Nanobody design against a bacterial DUF3630 family protein

The target was a bacterial protein of the DUF3630 family, or possibly one domain of it. Its binding site combined a strand and loop near the N terminus, the C-terminal strand, and neighbouring strands and loops from the middle of the chain.

Target sequence: MSQNIETIDLGFSVADAEDIAFKFDGSDLVLEFNDWQENHITIKCENTLGFKFQTAEYEMSESERFDSCHIVNDSEWVKEHLKQGEAWESESWFHYKLNFNAAGVVEVLCSKLAKT

Starting nanobody (VHH) sequence: QVQLVESGGALVQPGGSLRLSCAASGFTDRILLNRWYRQAPGKEREWVAGINNEDGSAKYEDSVKGRFTISRDDARNTVYLQMNSLKPEDTAVYYCAKLVYSDSLEVDWYWGQGTQVTVSS

Modelled complex:
Amino acid sequence: MSQNIETIDLGFSVADAEDIAFKFDGSDLVLEFNDWQENHITIKCENTLGFKFQTAEYEMSESERFDSCHIVNDSEWVKEHLKQGEAWESESWFHYKLNFNAAGVVEVLCSKLAKT
Amino acid sequence: QVQLVESGGALVQPGGSLRLSCAASGFTDRILLNRWYRQAPGKEREWVAGINNEDGSAKYEDSVKGRFTISRDDARNTVYLQMNSLKPEDTAVYYCAKLVYSDSLEVDWYWGQGTQVTVSS
């Protein structure tokens, strides 16, 4: 069965975003892009255990929206990291999925997500 | 100052029922998600159920679907987990959690202290 994915409003729009860029410093992922109103958006993903980017060839599941933000419940990716002992007991990790429509899909495992 | 306080955990026999409560106080920011998680001894914490506050929809992990029901009472700032047909495998500390969008443009999780549910004969 498919993973339990639901749309959430993270306070920023990924629709029609441009100039998507990533910076990783060994612990945190910083995602940058220009939104549909040409505002520069910077998102900090704290304690990132993993991230991936796939181009528009990526096939969406039935419960995803084309240009929205999501959280993945009961994530197999999170479970895999916990089995390997990569996650710390004092922190919780969540699987976020950001569908930048035709620009691609970003997935990240992190403990906190904040627009900076 | 925000707090989440779980209550209702108890020792019950297989097939029994419990209702857990998660009372919230001090939240002034927008709550995006309400969740129940559980952690059994020696295992990782796992998601059990959630309500999406934007559309009111409820979602459940497969092993509890049909047996557990999540609900909320906004007037009392309380989220419930009705647990029926309890099994020994449901033995765990149950935590409520909220995903909150703050004025500072941060999205943060807040956790309660947990309540113990033990299902044994």

Numbering is sequential along each chain and follows no antibody scheme. At the start, the binder's CDR1 and CDR2 loops mainly met target Glu6 to Asp9, while CDR3 ran alongside target Lys112 to Lys115. Each round made one edit to the best design so far, called the reference. All structures and outcomes described here were computed, and none was checked by experiment.

Round 1 changed binder Ser104 to Trp, and the variant ranked worse. This CDR3 serine had only grazed target Lys115. The variant could not be placed reliably on the target, so a poor fit of the bulky indole is only a possible explanation.

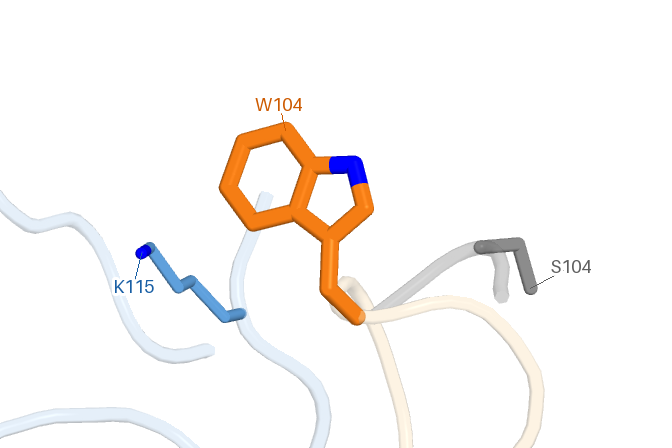
Ser104 to Trp near target Lys115, overlaid on the reference pose, with the old side chain gray, the new one orange and target residues blue. Throughout, dashed lines are the polar contacts of just the one model drawn; a bond that most other predictions lack is treated as absent in the text.

In round 2, binder Asp108 to Glu was predicted to bind far more weakly. The CDR3 aspartate had rested against target Lys112 and formed a salt bridge with it. Glutamate keeps the charge but adds a methylene, which suggests that reach mattered, although its position was uncertain.

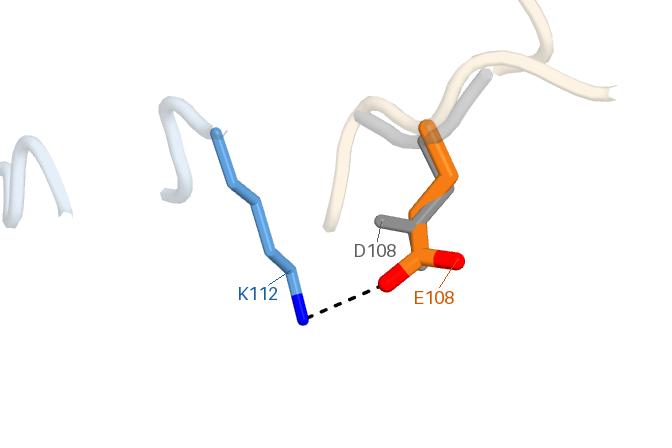
Asp108 to Glu beside target Lys112.

Binder Glu106 to Met, in round 3, gave a much poorer predicted binder. This CDR3 glutamate also paired with target Lys112, and it lay against target Ala114. No dependable pose emerged with methionine, which has a similar length but no charge, so the lost salt bridge was a plausible cause.

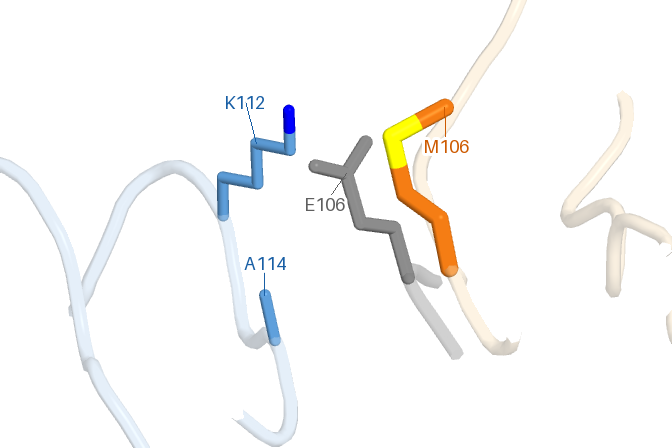
Glu106 to Met, overlaid on the reference pose, with target Lys112 and Ala114.

Round 4 tried binder Asn52 to Tyr, and the modelled interface deteriorated sharply. From CDR2, the asparagine had hydrogen bonded to target Glu6 and the backbone of target Thr7. A large phenol probably could not reproduce the compact amide's bonding geometry, and the variant's placement was unclear.

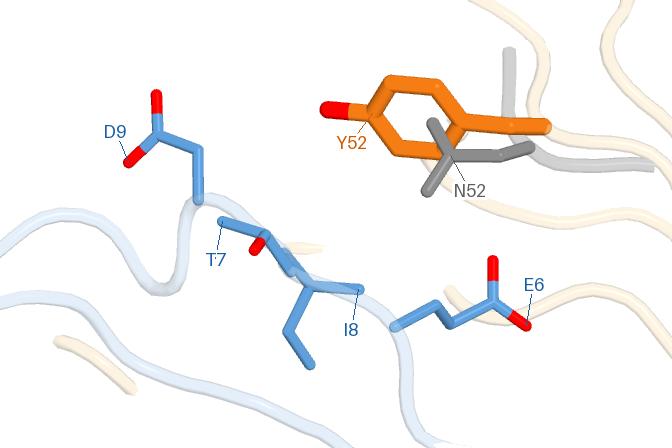
Asn52 to Tyr, overlaid on the reference pose, with target Glu6 through Asp9.

The round 5 edit, binder Asp29 to Phe, was predicted to be very harmful. This CDR1 aspartate had no consistent contact with the target, and the variant had no reliable pose. The contacts did not explain the result.

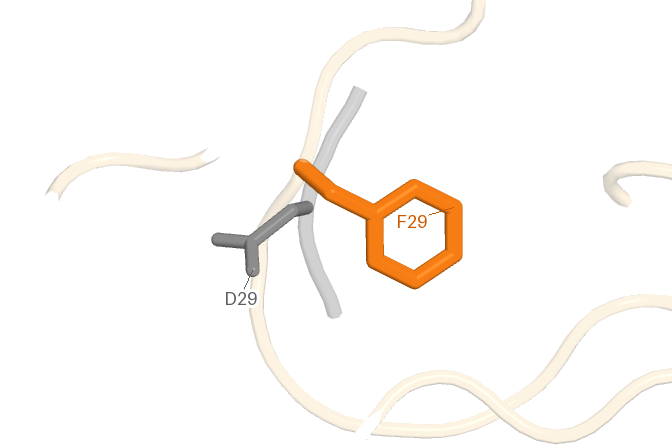
Asp29 to Phe, with no target residue close enough to draw.

With binder Leu105 to Tyr in round 6, the design ranked far worse. The CDR3 leucine had leaned on target Lys115, and their backbones shared a hydrogen bond. Tyrosine could in principle keep that bond, but its larger ring may have disturbed the pairing; the prediction left the binding mode unresolved.

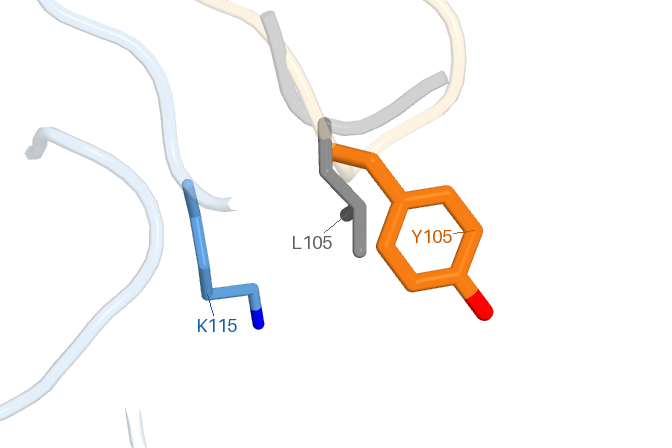
Leu105 to Tyr beside target Lys115.

Round 7 changed binder Lys59 to Thr, and predicted binding became much weaker. The long CDR2 lysine had lain against target Asn4 and Glu6. Threonine, which gave no trustworthy pose, probably lacked the reach, and it removed a positive charge near an acidic residue.

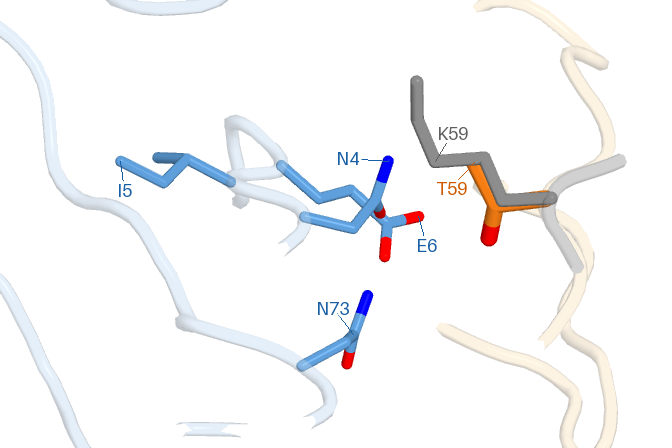
Lys59 to Thr with target Asn4, Ile5, Glu6 and Asn73.

In round 8, binder Leu32 to Lys ranked far worse. The CDR1 leucine had only brushed target Asp9, and the lysine variant could not be positioned with confidence. So light a contact explained little, though the leucine may have supported the shape of its own loop.

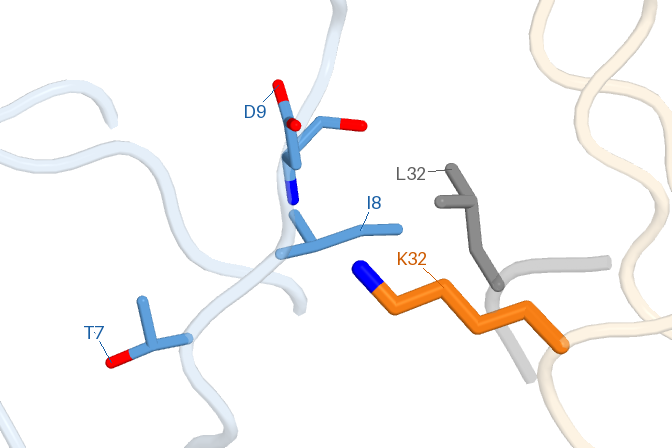
Leu32 to Lys near target Thr7, Ile8 and Asp9.

Binder Asp108 to Ile made a far poorer predicted binder in round 9. Isoleucine cannot form the salt bridge to target Lys112, and no clear pose was found. Together with the glutamate result, this suggested that both the charge and the short length of aspartate suited the position.

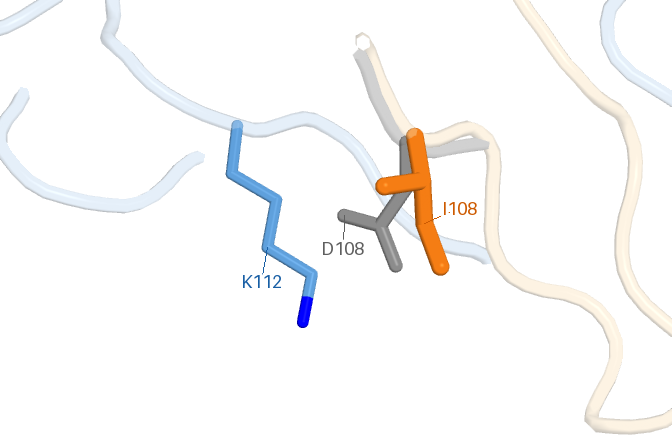
Asp108 to Ile beside target Lys112.

Round 10 tried binder Tyr101 to Glu, which was predicted to be harmless, ranking about level with the reference. The CDR3 tyrosine had rested on target Leu10 and Gly11, whereas glutamate only skimmed them. Binder Arg30 gained a hydrogen bond to the backbone of target Asp9, perhaps offsetting the lost packing. The edit was not kept, and the starting design remained the reference.

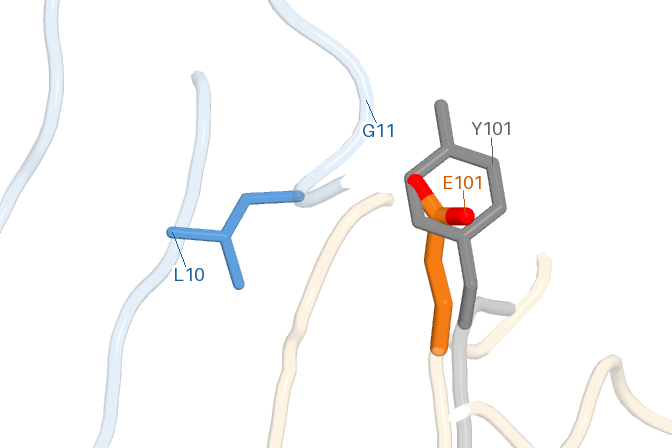
Tyr101 to Glu with target Leu10 and Gly11.

After binder Asn52 to Lys in round 11, the modelled interface deteriorated greatly. Lysine could in principle pair with target Glu6, yet the variant had no convincing placement. As with tyrosine, a longer side chain probably could not replace the asparagine's hydrogen bonds to target Glu6 and Thr7.

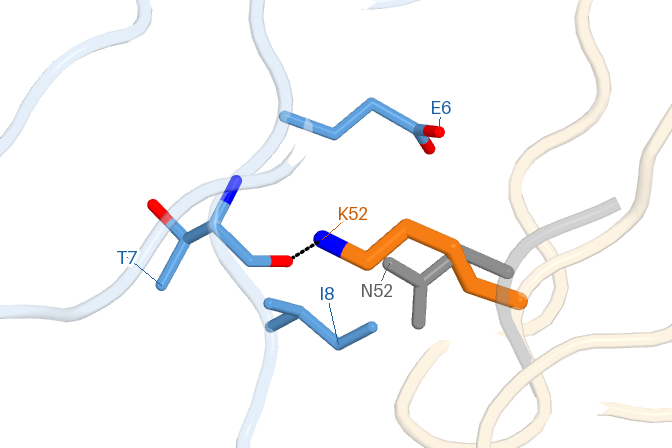
Asn52 to Lys with target Glu6, Thr7 and Ile8.

In round 12, binder Glu54 to Leu was predicted to bind far more tightly. The CDR2 glutamate had made only glancing contact with target Asp9, while leucine settled against target Thr7. The gain may have come from both adding nonpolar contact and removing a negative charge near another. The pose also shifted. Binder Arg35 moved its salt bridge from target Glu6 to Asp74 and exchanged its hydrogen bond with target Asn73 for packing, while binder Leu33 left target Ile71 and met Glu6. This variant became the reference.

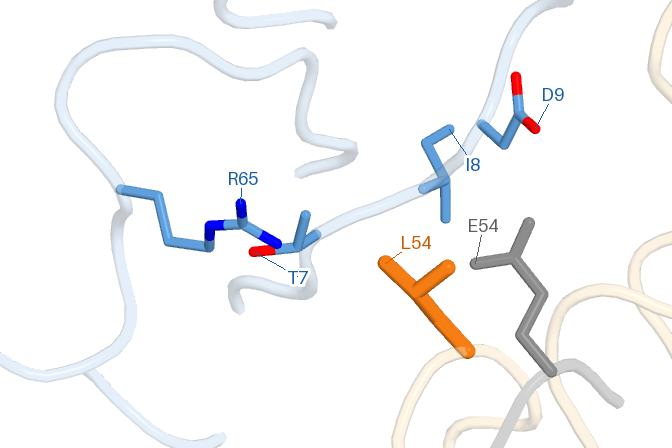
Glu54 to Leu with target Thr7, Ile8, Asp9 and Arg65.

Round 13 changed binder Tyr101 to Ile, and the design ranked better. In the shifted pose, tyrosine had touched target Leu10 and hydrogen bonded to its backbone; isoleucine kept only the packing. Binder Leu105 gained contact with target Phe12, Leu113 and Ala114, while binder Leu99 and Trp109 lost contact with target Ile8 and Asn73, respectively. The smaller aliphatic side chain may have let CDR3 settle onto that nonpolar surface. The new reference carried both Leu54 and Ile101.

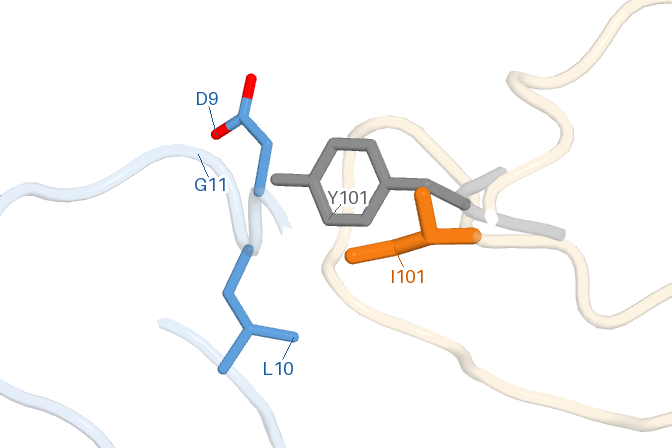
Tyr101 to Ile with target Asp9, Leu10 and Gly11.

Binder Leu32 to Phe, in round 14, was predicted to be strongly harmful. Leucine now sat against target Ile8, and phenylalanine reached Asp9 as well. Binder Tyr37 gained contact with target Asp74, and binder Leu105 with target Leu10 and Gly11. However, binder Arg30 lost its hydrogen bond to the target Asp9 backbone, and binder Leu33 and Ile101 came away from target Ile8 and Leu10, respectively. The ring apparently displaced contacts more useful than those it added.

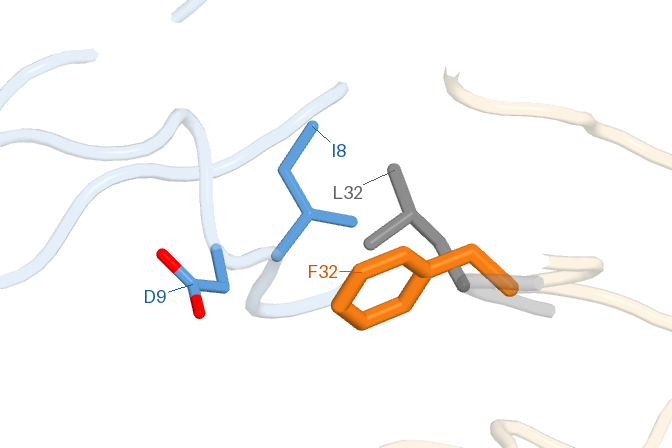
Leu32 to Phe with target Ile8 and Asp9.

Round 15 tried binder Leu54 to Val and yielded a poorer predicted binder. Valine retained the contact with target Thr7 and added one with Ile8, so the contacts alone did not account for the decline. Its shorter, beta-branched shape may have fitted less well.

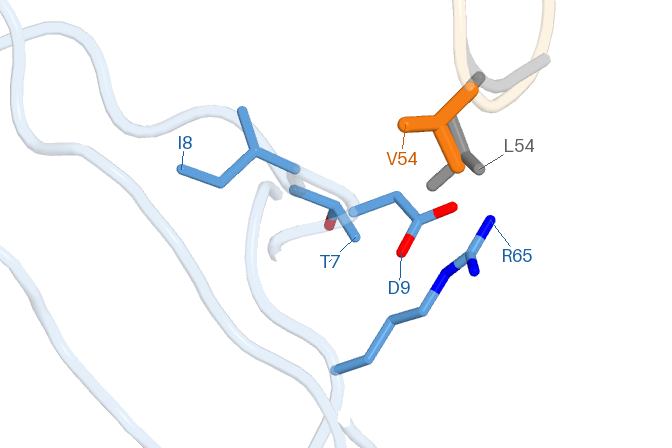
Leu54 to Val with target Thr7, Ile8, Asp9 and Arg65.

In round 16, binder Ile101 to His ranked worse. Histidine still lay against target Leu10, but binder Leu105 lost touch with target Phe12 and Leu113. Those contacts had also been absent with tyrosine, suggesting that isoleucine positioned the loop better than either ring did.

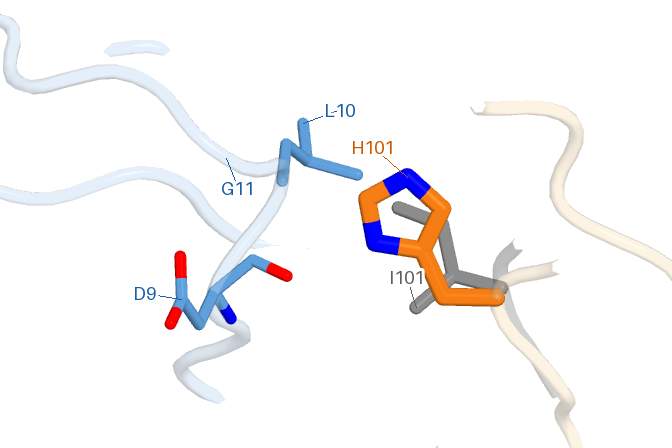
Ile101 to His with target Asp9, Leu10 and Gly11.

The round 17 variant, binder Leu32 to Trp, was predicted to bind much more weakly. Where leucine had fitted against target Ile8, tryptophan gave no well-defined pose. As with phenylalanine, there was probably too little room for an aromatic side chain.

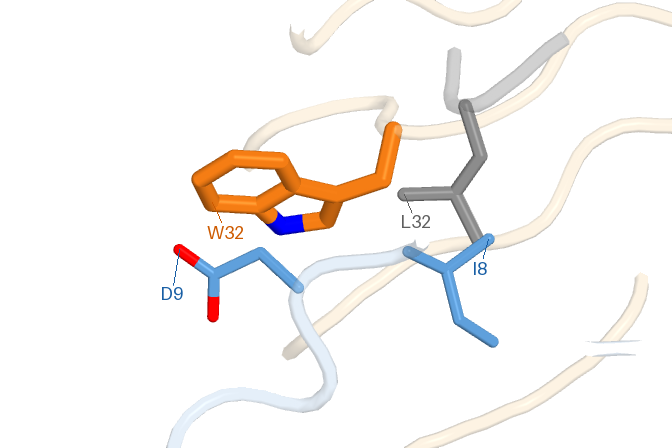
Leu32 to Trp with target Ile8 and Asp9.

Round 18 changed binder Leu33 to Lys, and the modelled interface deteriorated severely. This CDR1 leucine had nestled against target Glu6 and Ile8. The lysine's placement was uncertain, but burying a charge beside the isoleucine may have cost more than the nearby glutamate could repay.

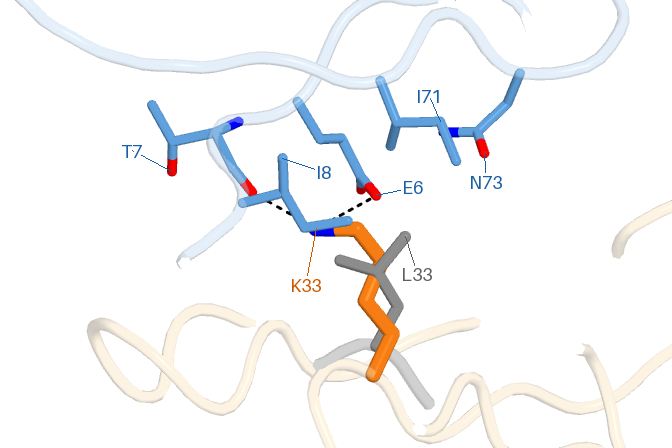
Leu33 to Lys with target Glu6, Thr7, Ile8, Ile71 and Asn73.

The best design overall came from round 13 and combined Glu54 to Leu with Tyr101 to Ile. It ranked far better than the start, and its interface was predicted with confidence.

Final sequence: QVQLVESGGALVQPGGSLRLSCAASGFTDRILLNRWYRQAPGKEREWVAGINNLDGSAKYEDSVKGRFTISRDDARNTVYLQMNSLKPEDTAVYYCAKLVISDSLEVDWYWGQGTQVTVSS

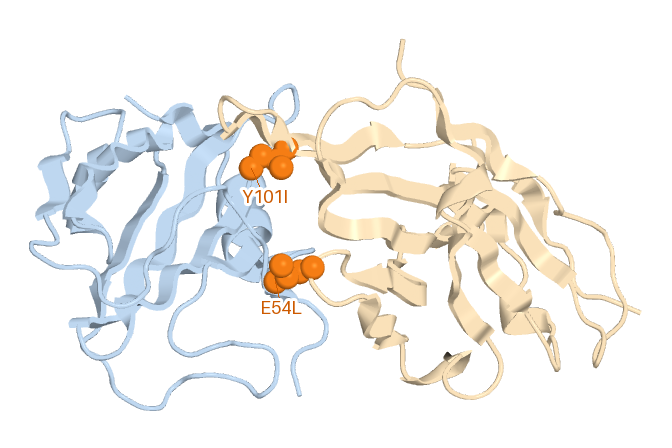
The final complex, with the target pale blue, the binder pale orange and the edited side chains Leu54 and Ile101 as orange spheres.

For this target, the predictions favored medium-sized aliphatic side chains along its N-terminal stretch: binder Leu54 on target Thr7, binder Leu32 and Leu33 on target Ile8, and binder Ile101 on target Leu10. Binder Leu105 extended this surface to target Phe12 and the C-terminal strand. Binder Leu99 and Val107, which were never edited, covered target Ile71 and Phe94.

Around that packing, the predictions favored closely matched polar groups. Binder Arg30, Arg35 and Lys59 supplied positive partners for target Asp9, Asp74 and Glu6, respectively, and the small amide of binder Asn52 bonded to target Glu6 and Thr7. Binder Glu106 supplied an acid for target Lys112. Aspartate was preferred at binder position 108, though it was tested only in the starting pose and finally bonded to target Ser92.

The predictions disfavored aromatic replacements at binder positions 29, 32, 52, 104 and 105, and lysine at 32, 33 or 52 despite the acidic target residues nearby. They also disfavored the shorter replacements tried for binder Leu54 and Lys59, histidine in place of Ile101, and nonpolar replacements for Glu106 and Asp108. Touching more of the target did not by itself make a better predicted binder.